Substitutions in a minibinder against a bacterial DUF695 protein

The target is a bacterial DUF695 domain-containing protein, possibly a single domain of it: MPEHALIAHFKLSDAGFGTPAERQDFMSLEPKLEAALKASGVGLFDGNEFGDGECVWYMYGPDADALFRVAEPIIREGRPRPGSFVVKRRGAPGDPEAKEETVQL

The starting design is an 82-residue minibinder: GLSPATRARFAANLAEALEFLGELIERYRRRFAGDAEQRFEVTFEPDPDDPGVFLLELRNFARLAPDAPEERSPKVPRVRIN

Modelled complex:
């Protein structure tokens, strides 16, 4: 089965990799997100990236909508700044038939 | 060649990113203390798709027993430095 993805993009307050407080806030949510995805069986949290004015969360599983249903409350707990968004990728990476949907936060 | 200001900015960003990496390692050690044997890998590589950006990446691996398969932690933090 092709793997889906949920990629959450959080805007940071600076153009780099965030203030120490921002980094701590997102890192504090990671265990909660990881536990929720594992407990529900919808997928896995595969890591994060800080830079270019964003914190990005990468999640993978068989169903991007299921990933979002589980992750959304925790994403909202992060109080996303204006311009933050989530990408749902329905299909394999690099597949031209894979559909991507952007959800504004 | 890079200007002195650009080199200074990159060096400052790198220093702060390395402090962040140290905090990440310590947090993951505490979070998984008492779990199986852990091994951390740190890589520092240029981003092949974005000239001038370097990626500082932390990967955590766990092994439940000496002869068991090594399992990758789901957390793979990266910091983009430019």
């Amino acid at each position: 089965m092709p793997e889906h993805a949920l990629i959450a993009h959080f805007k940071l307050s600076d153009a780099g990799f965030g203030t120490p407080a921002e980094r701590q806030d997102f890192m504090s949510l990671e265990p909660k997100l990881e536990a929720a995805l594992k407990a529900s069986g919808v997928g896995l949290f595969d890591g994060n990236e800080f830079g270019d004015g964003e914190c990005v969360w990468y999640m993978y599983g068989p169903d991007a909508d299921a990933l979002f249903r589980v992750a959304e409350p925790i994403i909202r707990e992060g109080r996303p700044r204006p311009g933050s968004f989530v990408v749902k990728r329905r299909g394999a990476p690099g597949d031209p038939e894979a559909k991507e949907e952007t959800v504004q936060l | 060649g890079l200007s002195p200001a650009t080199r200074a900015r990159f060096a400052a960003n790198l220093a702060e990113a390395l402090e962040f990496l140290g905090e990440l390692i310590e947090r993951y050690r505490r979070r998984f203390a008492g779990d199986a044997e852990q091994r951390f890998e740190v890589t520092f590589e240029p981003d092949p798709d974005d000239p001038g950006v370097f990626l500082l990446e932390l990967r955590n691996f766990a092994r439940l027993a000496p002869d068991a398969p090594e399992e990758r932690s789901p957390k793979v933090p990266r910091v983009r430095i430019n």

The site on the target has a helical part, including R23, M27, E30, P31 and E34, and a strand running from D46 to G51, with F17 and D52 in nearby loops. The binder's first helix lies against the helical part, and its third strand pairs with the target's strand. Every structure and binding effect described here is computed, and none has been measured.

What happens with K75H, in the binder's third strand? The design ranks about the same. The lysine only grazes target D46 and G47, and histidine finds no lasting contact, so there seems little to lose. The starting design remains the current lead.

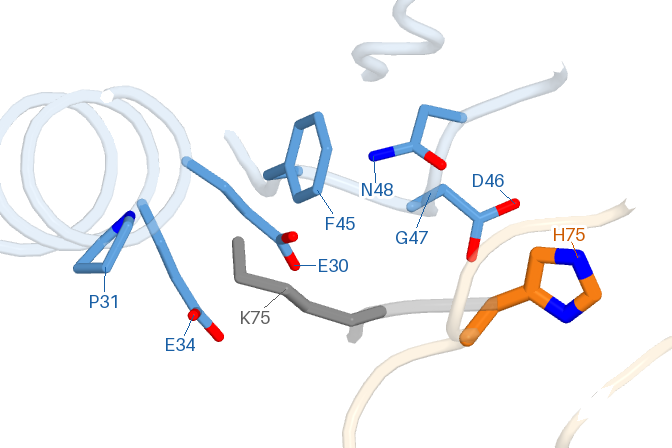
K75H, with the old side chain in gray, the new one in orange, and target residues including D46, G47 and N48 in blue. Only one of the repeated predictions is pictured each time, with dashes for its possible hydrogen bonds; the text follows the consensus of the predictions, so the two can differ.

How does R27F fare in the first helix? It ranks better and becomes the current lead. Arginine hardly reaches target Q24 and M27, whereas phenylalanine rests against M27 and S28. A nonpolar side chain probably suits the methionine better than a charged one. Binder E23 also gains a salt bridge to target R23.

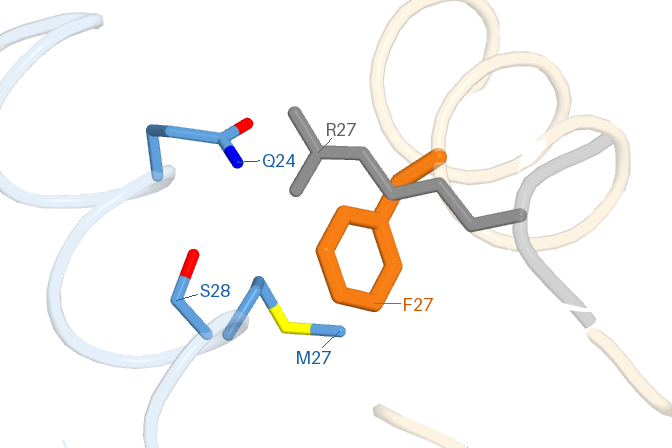
R27F beside target Q24, M27 and S28.

What about phenylalanine one helical turn along, R31F? This design is predicted to bind more weakly and is set aside. Both side chains touch target P31, but only arginine forms salt bridges with E30 and E34. This acidic end of the site appears to favor a positive charge.

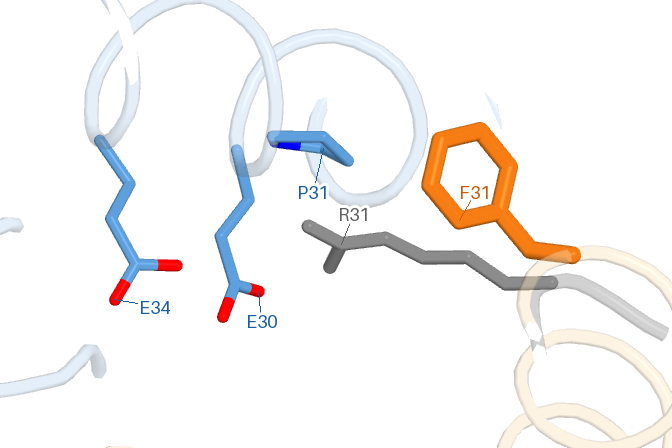
R31F with target E30, P31 and E34.

Does R72F, in the third strand, make a difference? The ranking barely moves, and the lead stands. Although the arginine pairs with target D46 in the starting design, it has no stable partner in the current lead, and phenylalanine finds none either.

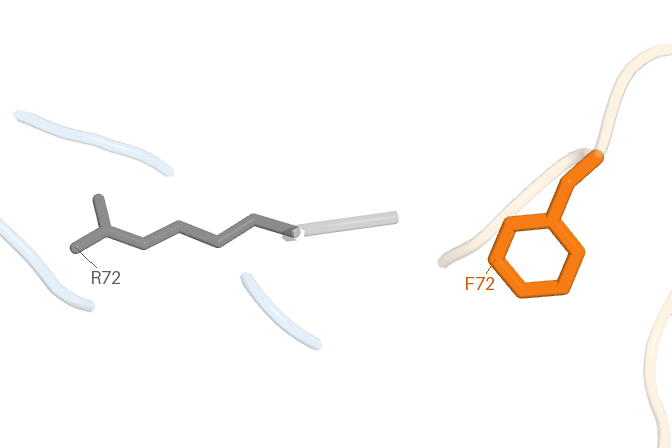
R72F, with the old binder laid onto the new pose and no target residue close enough to draw.

What follows from two charge reversals, R63E/R80E? The design ranks far worse and is dropped. Position 63, in the second strand, holds no lasting contact either way. In the third strand, R80 forms salt bridges with target E49 and D52 and a backbone hydrogen bond with F50. Glutamate loses all of these and puts a negative charge near D52. Repulsion there is a likely contributor, though this round does not separate the two substitutions.

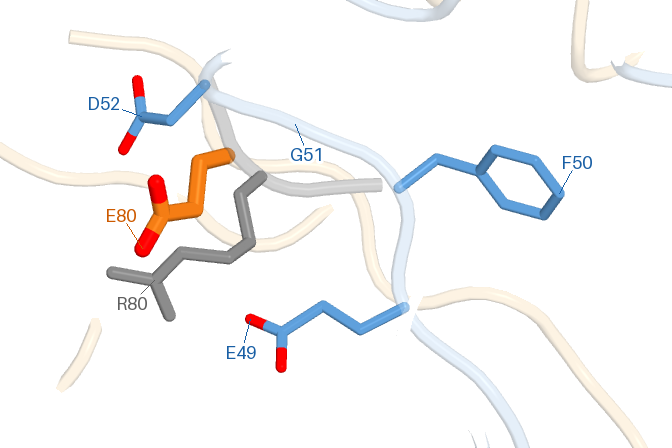
R80E beside target E49, F50, G51 and D52.

How does E16W/R78H do, changing helix and strand together? It is predicted to be severely damaging and is not kept. Tryptophan retains the contact with target F17 but loses the salt bridge to R23. Histidine still touches target E49 and bonds to the F50 backbone, but the E49 salt bridge and the backbone bond to N48 disappear. Either substitution, or both, could be responsible.

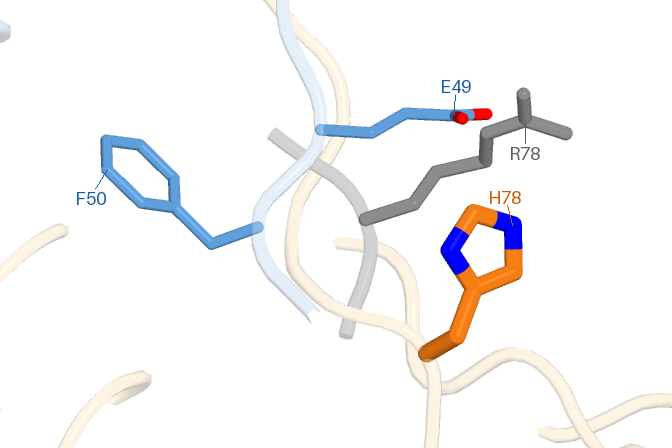
R78H near target E49 and F50, with the old binder laid onto the new pose.

And R63H on its own? It is predicted to be tolerated, leaving the lead unchanged. Neither side chain at this second-strand position engages the target consistently.

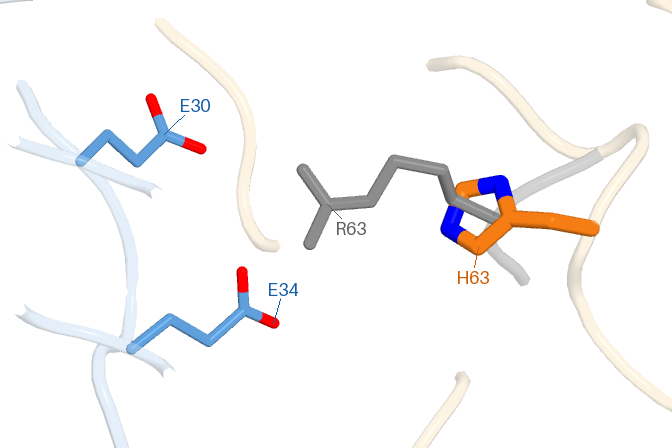
R63H with target E30 and E34.

What does P77L do in the third strand? It ranks far better and is carried forward. Proline lies against target M27 and N48; with leucine the pose shifts, and the side chain meets F17 and F50. A flexible, branched hydrocarbon plausibly fits well against those aromatic rings. The strand pairing changes too, as binder P74 gains a backbone bond to target N48 and binder R78 loses its own, so the benefit may extend beyond one side chain.

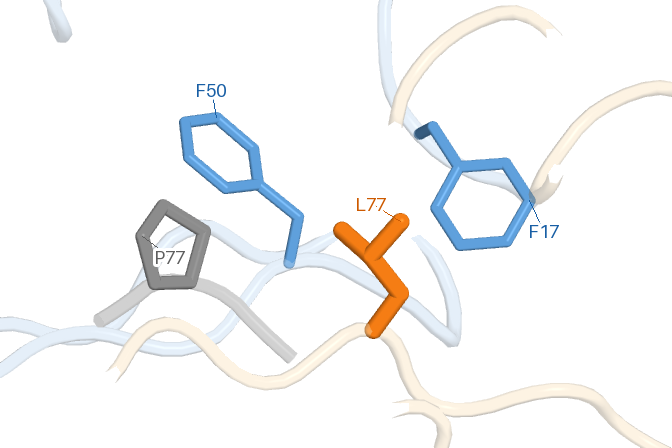
P77L with target F17 and F50, the old binder superimposed on the new pose.

Where does F27V/P74I land? It ranks level with the current lead, which stays. Valine keeps the helix in touch with target M27, suggesting that position 27 may not need a ring. Isoleucine makes the same backbone bond to target N48 as proline.

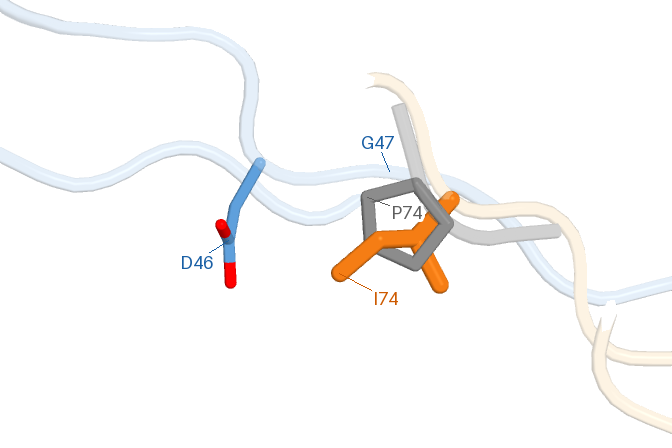
P74I next to target D46 and G47.

What if that strand position takes a positive charge, P74R? Predicted binding is essentially unchanged, and proline stays. Arginine keeps the backbone bond to target N48 and adds a salt bridge to D46, a reminder that an extra contact need not improve a design.

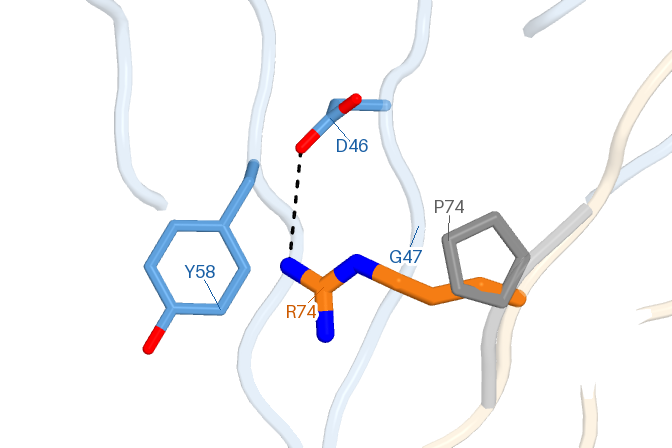
P74R with target D46, G47 and Y58.

How about a smaller side chain next door, K75S? The design is predicted to bind more tightly and takes over as the current lead. In the shifted pose, lysine pairs with target E30 and leans on N48. Serine gives up the salt bridge and hydrogen-bonds to N48, while binder S73 settles against target D46. A small polar group may let the strands fit together more closely.

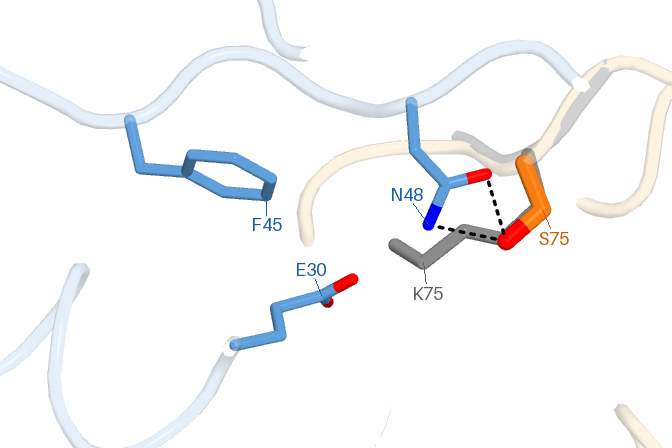
K75S among target E30, F45 and N48.

Back in the first helix, what is the effect of E16M? It ranks about the same and is not adopted. Methionine keeps the contact with target F17, losing both the salt bridge to R23 and an unfavorable approach to D14. Those two changes may offset each other.

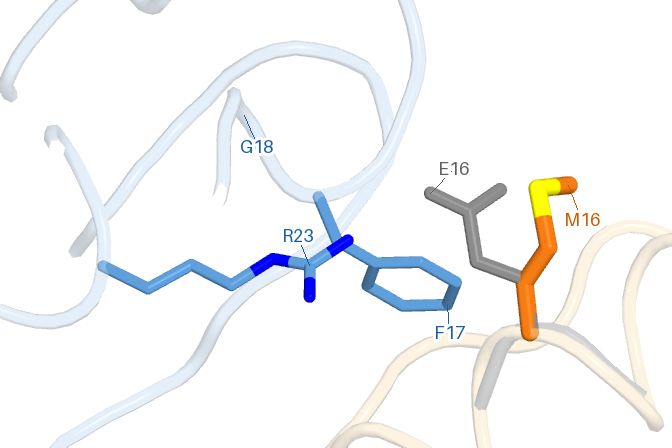
E16M near target F17, G18 and R23.

What comes of an aromatic ring in the strand, L77Y? Binding is predicted to be far weaker, so leucine stays. Tyrosine still touches target F50 but leaves F17 for M27 and N48. The pose shifts, binder F20 also loses target F17, and binder Y28 loses its hydrogen bond to target E30. The larger, more polar side chain probably cannot occupy the space that leucine fills.

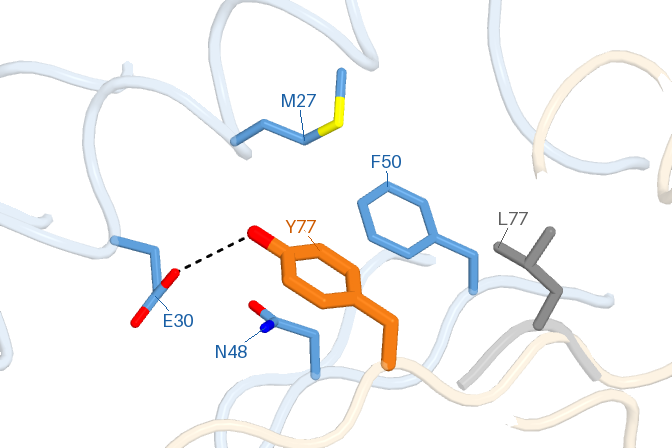
L77Y with target M27, E30, N48 and F50, the old binder laid onto the new pose.

Does a hydroxyl group at the neighboring position, V76T, matter? The substitution is predicted to be tolerated, with no change of lead. Threonine, like valine, touches target E49 and makes backbone bonds to N48 and F50. Both are beta-branched, a shape that suits strands.

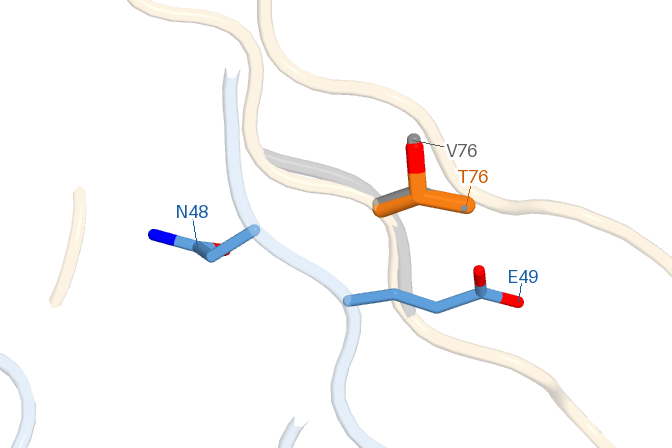
V76T alongside target N48 and E49.

What about trading one positive side chain for another, R78K? The two designs rank alike, and arginine stays. Lysine loses the contact with target E49 but preserves the salt bridge to D52 and the backbone bond to F50.

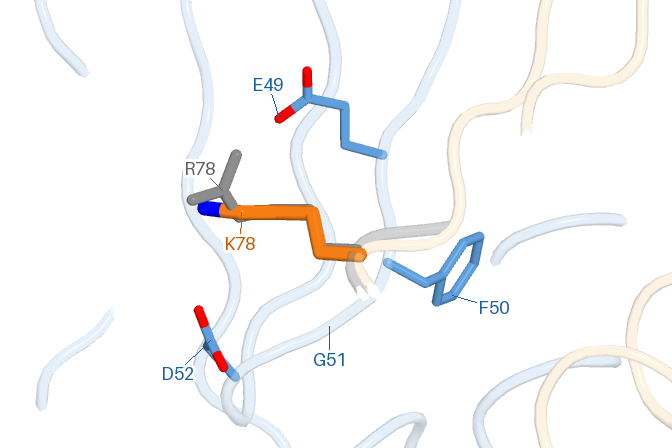
R78K facing target E49, F50, G51 and D52.

How does the strand respond to the larger side chain of V76I? It ranks neither better nor worse, so valine remains. The backbone bonds to target N48 and F50 persist, as does the contact with E49. Together with the threonine result, this suggests that position 76 works mainly through its backbone.

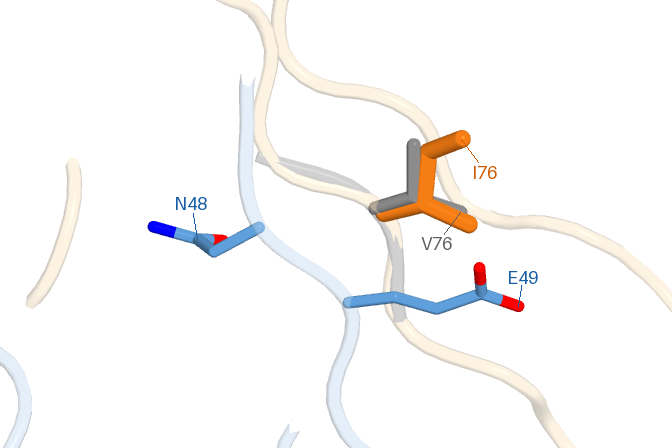
V76I alongside target N48 and E49.

What is the result of D35A/P74K, in a loop and the third strand? The pair is predicted to be advantageous and becomes the current lead. Lysine keeps the backbone bond to target N48 and adds a salt bridge to D46, while position 35 has no persistent contact before or after. Yet P74R makes the same bridge without benefit in an earlier lead, so the contacts do not fully explain the gain, and neither substitution can take the credit alone.

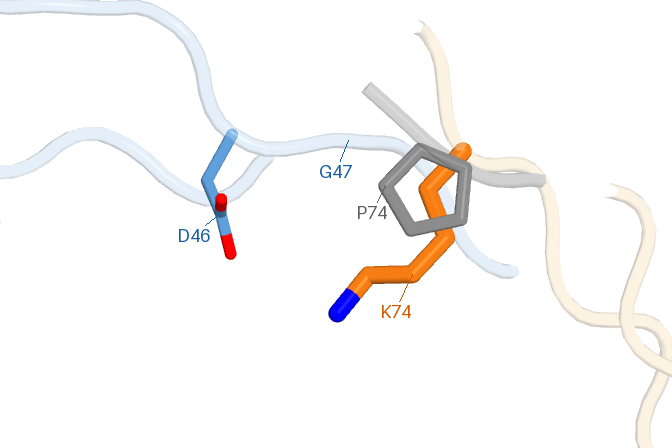
P74K next to target D46 and G47.

What happens when R78N removes a charge from the strand? The design ranks about the same, and the lead keeps arginine. Salt bridges to target E49 and D52 give way to a hydrogen bond with E49, while the backbone bond to F50 holds. In this pose, the charge appears dispensable.

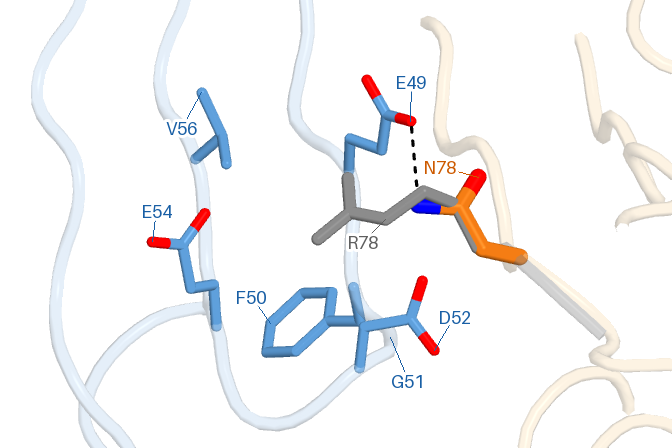
R78N with target residues including E49, F50, G51 and D52.

The best design overall carries R27F/D35A/P74K/K75S/P77L and ranks far better than the start, with a confidently predicted interface: GLSPATRARFAANLAEALEFLGELIEFYRRRFAGAAEQRFEVTFEPDPDDPGVFLLELRNFARLAPDAPEERSKSVLRVRIN

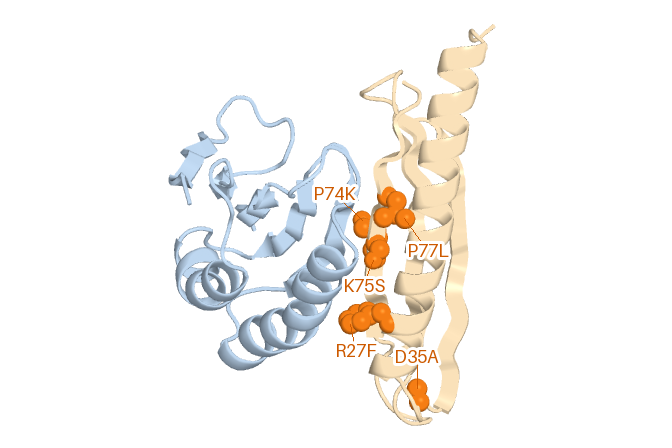
The whole final complex, with the target in pale blue, the binder in pale orange, and side chains that differ from the start as orange spheres.

So what does this target want from a binder? The predictions favor nonpolar cover for target F17, M27 and F50, supplied by binder A17, F20, L24 and F27 in the helix and, notably, L77 in the strand. Around that patch, they favor arginine at binder position 31, facing target E34. The best design also has Y28 hydrogen-bonding to target E30 and N48.

Along the strand, they favor backbone pairing with target N48 and F50 through binder positions 74, 76 and 78, each of which accepts several side chains, together with a small polar serine at 75. Binder K74, R78 and R80 complement the acidic target residues D46, E49 and D52, although not every salt bridge is needed.

The predictions argue against proline or tyrosine at binder position 77 and phenylalanine at 31. They also disfavor E16W/R78H and R63E/R80E, each tested only as a pair, the latter placing a negative charge beside the target's acidic strand.